Engineer: A loop arginine stands out at this site, alongside an aspartate and a patch of leucines and prolines. The target is phosphoglycolate phosphatase from Acidobacteriota: MPLIVFDLDGTIVDSRRDLADSANQLLEELGGAPLAEDEIGRMVGEGAAMLVRRALAAARLSETPSALPRFLDIYDGRLLNHTHAYEGVVDAVRAARRHARTAVLTNKPAAPSRRILAGLGLNGLFDDLIGGDGPWPRKPDPSSLLALMERAGATPRTTLLVGDSAVDHETAARAAVRCCLASWGFGYETFPADRLTGEEWIAASAADLTAMLERFFRT

The starting design is a 90-residue minibinder: MRVEDMNLDQAREEYERIYEKFASYALNLLSLKVGRRGVEGAGKPVEALGEAALREMAELEEALAELEAYFNRLLERIREAEEEERRRRQ

In silico complex, binder last:
């Protein structure tokens, strides 16, 4: 059975502002100055623990282990203040579902991920979800992607990973899975172009992804 | 090895090794806190989570506090070791 796996932040949803507002509330509580939204957006993708460490460092604050639980509490209260699905993404996921099973693979914890999807009316569009708090190492380790493939009865040749960042690109490479780069996502702004092999799909928009999927499955 | 006996590289490596454990505990606690909010939002007492879940939350909070204390010792040692290296190079 074919499988199409989507990253969440920067691919399905634009969560950058809520993440930035949460990080900046944490920084303010710790006596630090706020960071620009785009700066915080460049820190997203490797999990909340890494985001918090990067934000503290950028604000020139000392490492504070209690900052992570505090960030998680703040963000839990802000999940859907500004977070929204990217234009055309719902249609692209529906197009994917005509031909394949669909799943979410994110370094964000599963509970807030499911709450975001439910709050935006998207939870019925995915057959499976693995968050960053599962028993597998986080992306770019391929173990969680391989687990999704096993659950779906998919193989590397029948699986596509759609993501907006180098983390997803590396995850796909390690699993021998084709990567589609979501160039509309905020994580793509800093994608290291020298890592491109030429084997990737690169979707200019969610509508472009829809067209690519329709062409691919026609054959 | 005791924290005070670590050199800079040892203290930094130990810090990174333990951080993954800390993050895992913090994520587990978040999962339980989300469950607690669901119970409270339904107007139920927090005890509706069950005794096992409440005990696990308390244990995770204690474990996180212990790890935070250890992190503070490592951070202090790292700062000290950085100063020692600076003085040695002058």
């Amino acid at each position: 059975m074919p499988l199409i796996v989507f990253d969440l932040d920067g691919t399905i949803v634009d969560s950058r502002r809520d993440l930035a507002d949460s990080a900046n509330q944490l920084l303010e509580e710790l006596g630090g100055a706020p960071l620009a939204e785009d700066e915080i957006g460049r820190m997203v993708g490797e999990g909340a623990a890494m985001l918090v460490r990067r934000a503290l460092a950028a604000a020139r604050l000392s490492e504070t282990p209690s900052a992570l639980p505090r960030f998680l509490d703040i963000y839990d209260g802000r999940l859907l203040n500004h977070t929204h699905a990217y234009e055309g993404v719902v249609d692209a996921v529906r197009a994917a579902r005509r031909h394949a099973r669909t799943a979410v693979l994110t370094n964000k914890p599963a509970a807030p991920s499911r709450r975001i999807l439910a709050g935006l009316g998207l939870n019925g569009l995915f057959d499976d979800l693995i968050g960053g708090d599962g028993p597998w190492p986080r992306k770019p380790d391929p173990s969680s992607l391989l687990a999704l493939m096993e659950r779906a009865g998919a193989t590397p040749r029948t699986t596509l990973l759609v993501g907006d960042s180098a983390v997803d690109h590396e995850t796909a490479a390690r699993a021998a899975v084709r990567c589609c780069l979501a160039s509309w996502g905020f994580g793509y702004e800093t994608f290291p172009a020298d890592r491109l092999t030429g084997e990737e799909w690169i979707a200019a928009s969610a509508a472009d992804l829809t067209a690519m999927l329709e062409r691919f499955f026609r054959t | 090895m005791r924290v005070e006996d670590m050199n800079l590289d040892q203290a930094r490596e130990e810090y990174e090794r333990i951080y993954e454990k800390f993050a895992s505990y913090a994520l587990n606690l978040l999962s339980l806190k989300v469950g607690r909010r669901g119970v409270e939002g339904a107007g139920k007492p927090v005890e509706a989570l069950g005794e096992a879940a409440l005990r696990e939350m308390a244990e995770l909070e204690e474990a996180l506090a212990e790890l935070e204390a250890y992190f503070n010792r490592l951070l202090e040692r790292i700062r000290e070791a950085e100063e020692e290296e600076r003085r040695r190079r002058q």

Analyst: Both the structures and the effects on binding are computed estimates, untested by experiment.

Engineer: Is Phe22 to Tyr, in the binder's first helix, affinity-enhancing, affinity-reducing or neutral?

Analyst: Neutral, by prediction. Either ring rests against the target's Pro65 and Pro69. The added hydroxyl finds no partner, which suggests that the ring is what these prolines use. The starting design remains the running best.

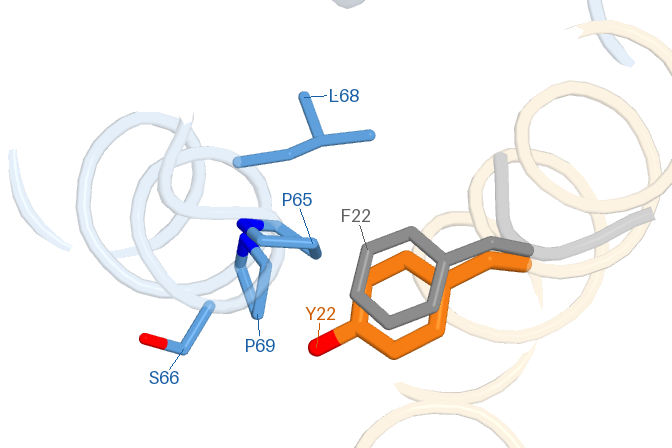
Phe22 to Tyr, with the old side chain gray, the new one orange, and target residues Pro65, Ser66, Leu68 and Pro69 blue. Dashes in these pictures mark polar contacts in a single prediction; the description keeps to bonds found in a majority of the models.

Engineer: Were the first helix to carry Gly35 to Glu, how would the binder fare?

Analyst: Likely better, and this variant becomes the running best. Neither residue holds a contact with the target. Elsewhere, binder Leu30 reaches target Asp76 and binder Ser31 hydrogen-bonds to target Asp133, while binder Leu27 leaves Asp133 and binder Glu68 loses its hydrogen bond to target Ser66. Glutamate favors a helix more than glycine does, so the benefit may come from a steadier backbone.

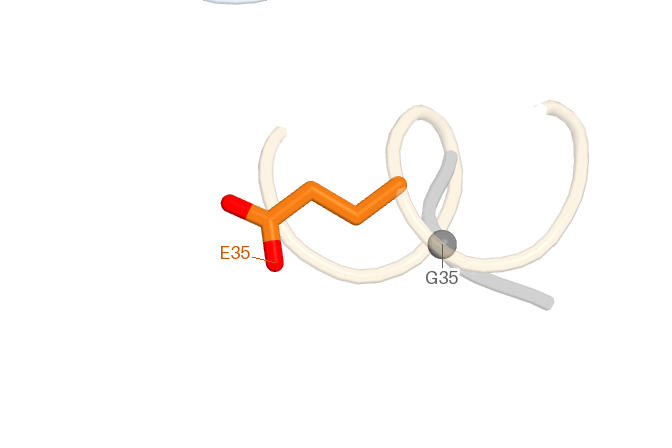
Gly35 to Glu, with no target residue near enough to be drawn.

Engineer: Does Leu30 to Ser, in the same helix, leave binding increased, decreased or unchanged?

Analyst: Predicted binding is greatly increased, and the change is kept. Leucine touches the target's Leu72, Asp76, Pro109 and Pro112, whereas serine keeps only Leu72. Binder Val34, a turn along, now meets Asp76 and Pro112. Perhaps the leucine crowds this spot or presses a greasy surface against the aspartate, and a small polar residue lets the helix settle.

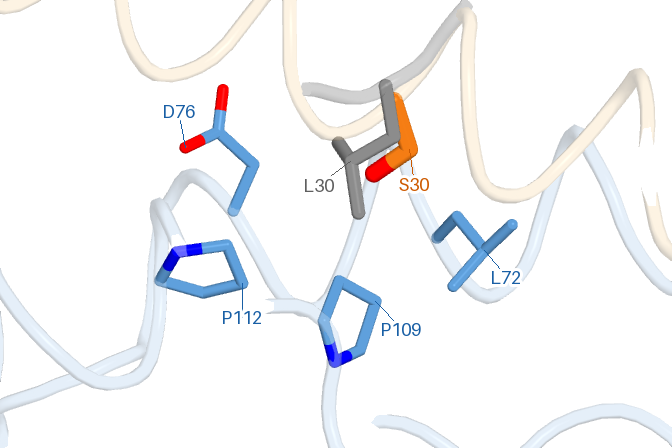
Leu30 to Ser, with target Leu72, Asp76, Pro109 and Pro112.

Engineer: How would you classify Lys33 to Tyr, also in the first helix?

Analyst: Affinity-reducing in the model, so lysine stays. It forms a salt bridge with the target's Asp73, while tyrosine makes no lasting contact. An uncharged ring appears to be a poor substitute for a flexible, positive side chain opposite this acid.

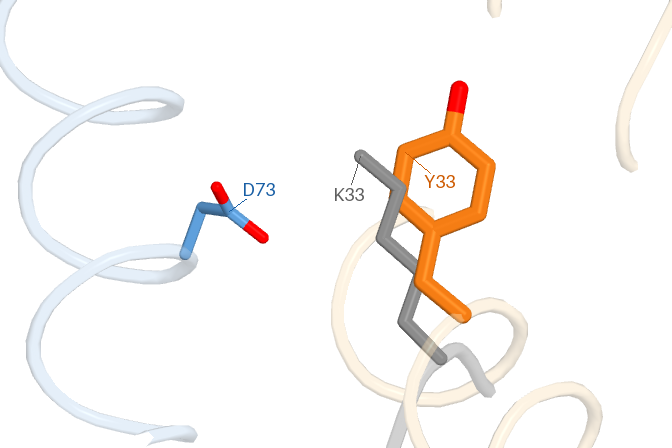
Lys33 to Tyr, with target Asp73.

Engineer: How would Glu16 to Trp, earlier in that helix, compare with the running best?

Analyst: Likely far worse, and glutamate stays. Its salt bridge with the target's Arg53 gives way to simple packing against that arginine. Tryptophan can pair well with arginine, but here the lost charge, the added bulk or both seem to outweigh that.

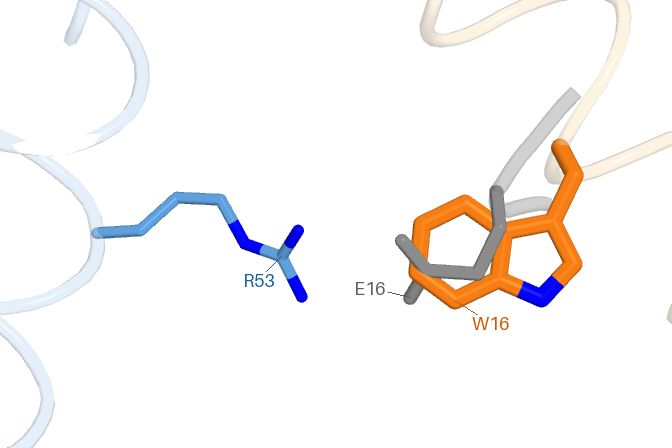
Glu16 to Trp, with target Arg53.

Engineer: What does Asn28 to Arg, in the first helix, do to binding?

Analyst: It is predicted to increase it, giving a new running best. Asparagine only grazes the target's Asp133, while arginine lies against it and forms a salt bridge. Binder Ser24 also gains a hydrogen bond to the target's loop arginine, Arg138, and binder Leu27 gains contact with both Asp133 and Arg138. The longer, positive side chain plausibly draws this loop region and the helix together.

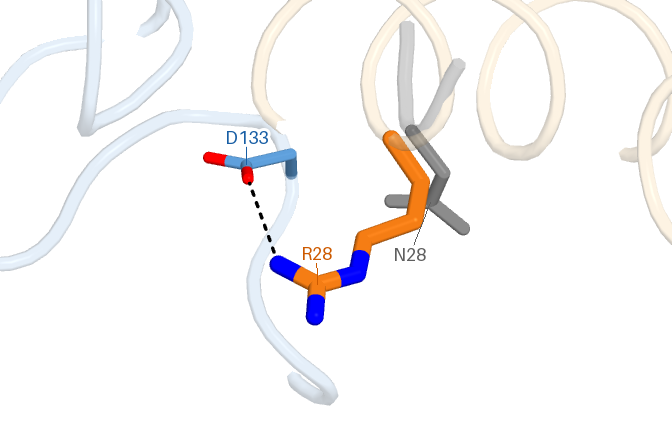
Asn28 to Arg, with target Asp133.

Engineer: Next door, does Leu27 to Ala enhance affinity, reduce it or neither?

Analyst: It reduces predicted affinity, so leucine is retained. Leucine nestles among the target's Leu72, Pro109, Asp133 and Arg138, and alanine scarcely reaches the first three. Binder Ser24 loses its hydrogen bond to Arg138, binder Ser31 loses one to the backbone of target Ala110, and binder Arg28 no longer lies against Asp133. Binder Tyr15 gains packing with target Glu63, but alanine seems too short to support this part of the interface.

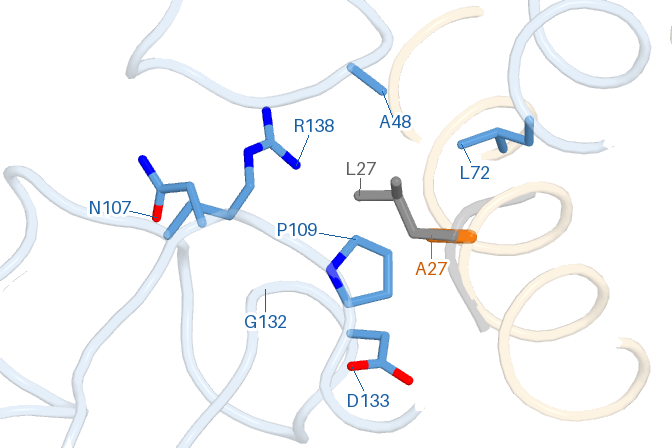
Leu27 to Ala, with target residues including Leu72, Pro109, Asp133 and Arg138.

Engineer: How would the binder fare with Gly38 to Glu, farther along the first helix?

Analyst: Likely on par with the running best, which keeps glycine. Glycine just brushes the target's Arg115, and glutamate rests against it. The opposite charges form no salt bridge, which may be why the fuller contact brings no clear gain.

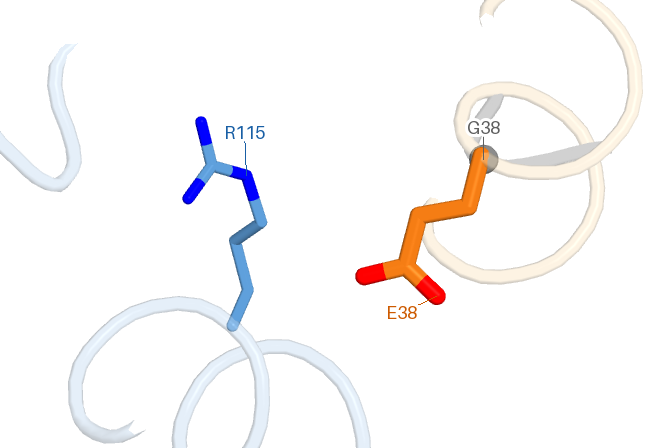
Gly38 to Glu, with target Arg115.

Engineer: One turn back, is binding increased, decreased or unchanged by Val34 to Tyr?

Analyst: Decreased, according to the prediction, so valine stays. Valine fits against the target's Asp76, Ala111, Pro112 and Arg115, and tyrosine keeps all but Pro112. Binder Ser24 also loses its hydrogen bond to target Arg138, and binder Leu27 parts from target Asp133 and Arg138. The large ring may lever the helix away from that loop region.

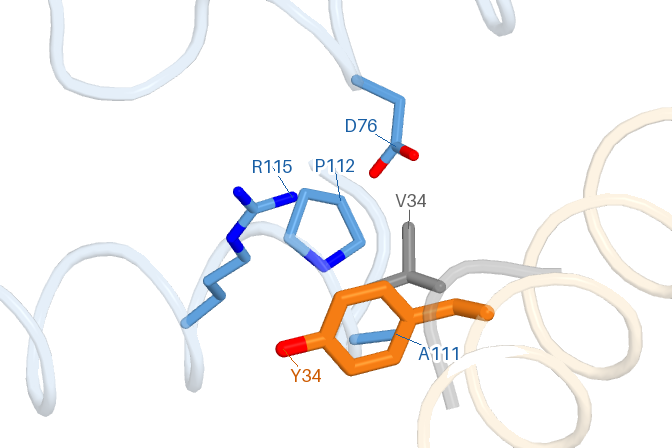
Val34 to Tyr, with target Asp76, Ala111, Pro112 and Arg115.

Engineer: Which class does the Leu27 to Tyr variant fall into?

Analyst: Neutral for predicted affinity, and it is not carried forward. Tyrosine keeps leucine's partners, adds the target's Ala48, Leu68 and Gly132, and hydrogen-bonds to the backbone of target Ala48 and Ala49. Binder Arg28, meanwhile, loses its packing against target Asp133. There appears to be room for a ring, though the contacts alone do not explain why it gains nothing.

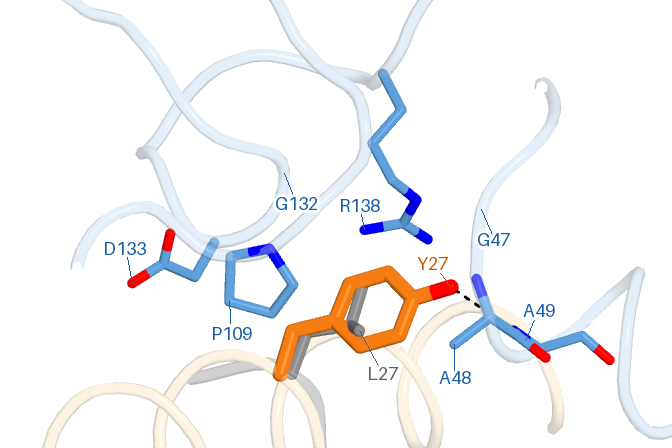
Leu27 to Tyr, with target residues including Ala48, Ala49, Pro109, Asp133 and Arg138.

Engineer: Were the binder's second helix to carry Phe71 to Leu, how would it fare?

Analyst: Likely better, and this becomes the running best. Both side chains sit against the target's Pro65, and binder Tyr15 gains packing with target Glu63. The smaller hydrophobic residue may fit more comfortably, although its own contact is the same and leaves the cause uncertain.

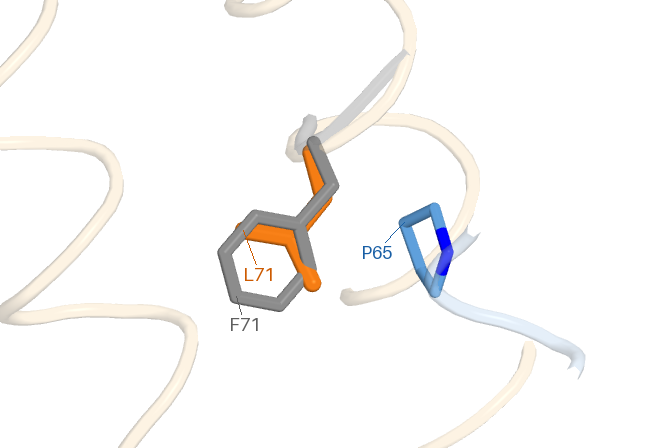
Phe71 to Leu, with target Pro65.

Engineer: What is the effect on binding of Leu75 to Asn, a turn farther on?

Analyst: Binding is expected to be about unchanged, so leucine stays. It touches the target's Glu63 and Pro65, whereas asparagine hydrogen-bonds to the backbone of Glu63. The polar bond seems to make up for the lost packing.

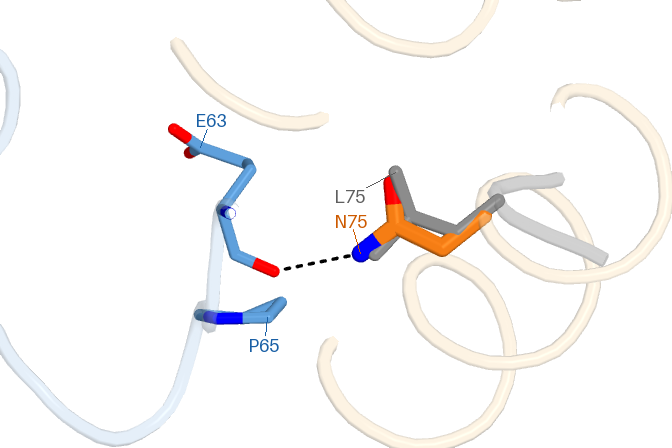
Leu75 to Asn, with target Glu63 and Pro65.

Engineer: Back in the first helix, is Tyr15 to Arg enhancing, reducing or neutral?

Analyst: Neutral in the model, and tyrosine stays. Tyrosine leans on the target's Glu63 and hydrogen-bonds to it. Arginine makes a salt bridge there instead, but brings its charge close to target Arg53. Binder Tyr19 gains a hydrogen bond to the backbone of target Ala49, and binder Asn72 meets target Pro65. Attraction and repulsion may roughly cancel.

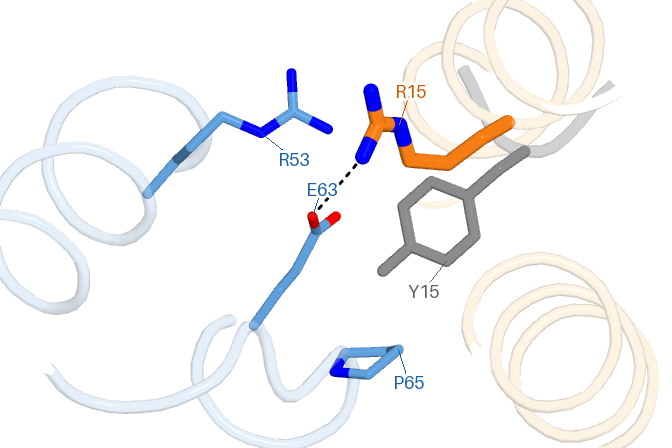
Tyr15 to Arg, with target Arg53, Glu63 and Pro65.

Engineer: How would a binder with Leu27 to Met compare?

Analyst: Likely level with the running best, which stands. Methionine keeps the target's Pro109 and Arg138 and adds Gly132, while giving up Leu72 and Asp133. A flexible hydrophobic chain of similar size apparently fills the space about as well.

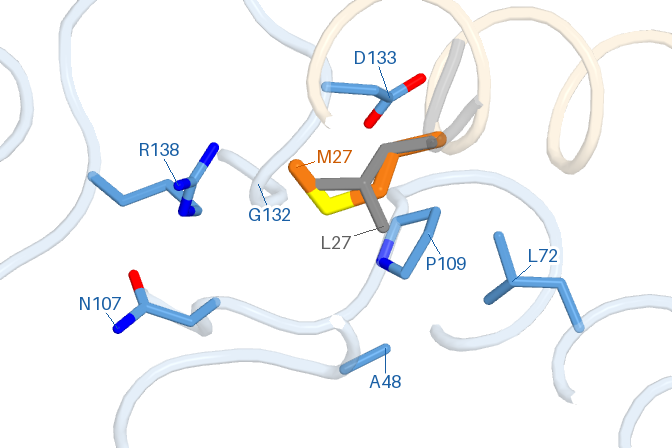
Leu27 to Met, with target residues including Leu72, Pro109, Gly132, Asp133 and Arg138.

Engineer: Does Leu27 to Phe raise binding, lower it or leave it alone?

Analyst: Computed binding is about unchanged, so leucine remains. Phenylalanine holds all of leucine's partners and extends to the target's Ala48, Ala49 and Leu68. Taken with alanine, tyrosine and methionine, this suggests that the position needs enough hydrophobic bulk, with little reward for exceeding leucine's.

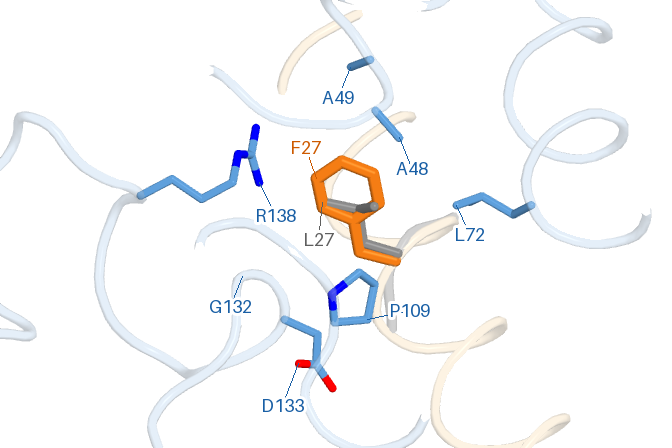
Leu27 to Phe, with target residues including Ala48, Ala49, Leu72, Pro109, Asp133 and Arg138.

Engineer: How would you classify the neighboring change, Ala26 to Ser?

Analyst: Predicted to be neutral, and alanine is kept. Both small side chains contact the target's Leu68. The hydroxyl adds no hydrogen bond to the target, as one would expect opposite a leucine side chain.

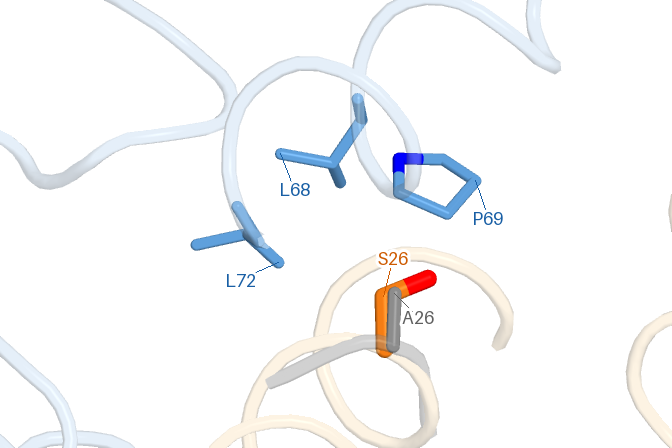
Ala26 to Ser, with target Leu68, Pro69 and Leu72.

Engineer: Were the binder to carry Glu16 to Asp, how would it fare?

Analyst: Likely on par with the running best, so glutamate stays. The shorter acid preserves the salt bridge with the target's Arg53. Binder Tyr15 also reaches target Pro65, and binder Tyr19 hydrogen-bonds to the backbone of target Ala49. Set beside tryptophan, this suggests that negative charge matters more here than exact reach.

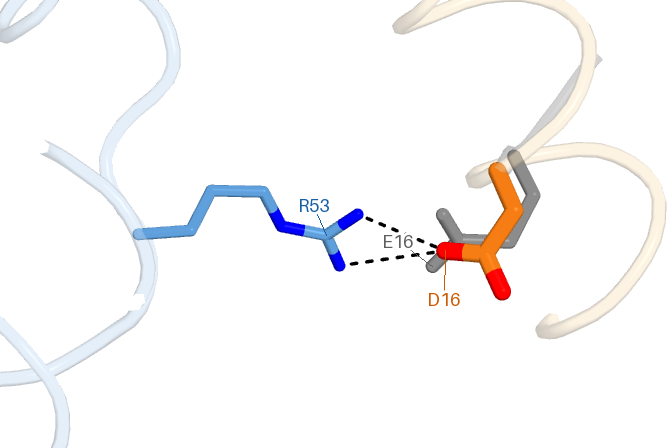
Glu16 to Asp, with target Arg53.

Engineer: Which design is best overall?

Analyst: The one combining Gly35 to Glu, Leu30 to Ser, Asn28 to Arg and Phe71 to Leu. It is predicted to bind far better than the start, and its interface is modeled with confidence. Its sequence is: MRVEDMNLDQAREEYERIYEKFASYALRLSSLKVERRGVEGAGKPVEALGEAALREMAELEEALAELEAYLNRLLERIREAEEEERRRRQ

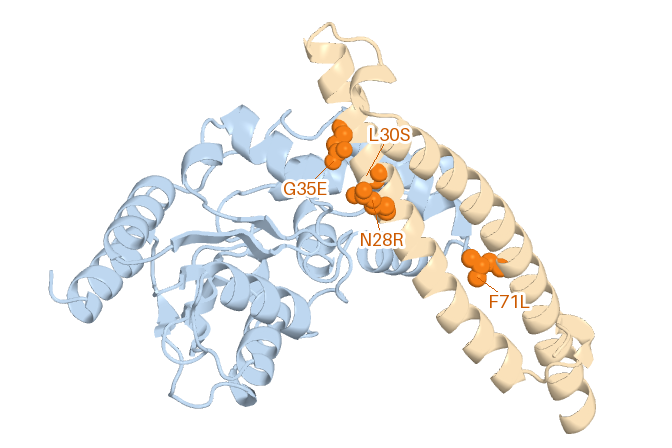
The whole final complex, with the target pale blue, the binder pale orange and the side chains that differ from the start as orange spheres.

Engineer: What does this target want from a binder?

Analyst: The predictions favor a first helix that carries most of the interface and matches the target's charges. That means an acid at binder position 16 for target Arg53, arginine at 28 for target Asp133, and lysine at 33 for target Asp73. Binder Glu20 and Arg37 also pair with target Arg138 and Asp76, respectively, though no variant tests them.

Between the charges, size seems to govern the fit. The binder does best with leucine or a comparably large or larger hydrophobic side chain at 27, a small serine at 30 and a compact valine at 34. Either phenylalanine or tyrosine serves at 22, and alanine or serine at 26. Glutamate is favored over glycine at 35, even without a steady contact. On the second helix, leucine is favored at 71 against target Pro65, while 75 accepts leucine or asparagine.

The predictions argue against replacing the charges at binder positions 16 and 33 with aromatic rings, shrinking 27 to alanine, or placing leucine at 30 or tyrosine at 34. They favor the right charge and size at each position over simply touching more of the target.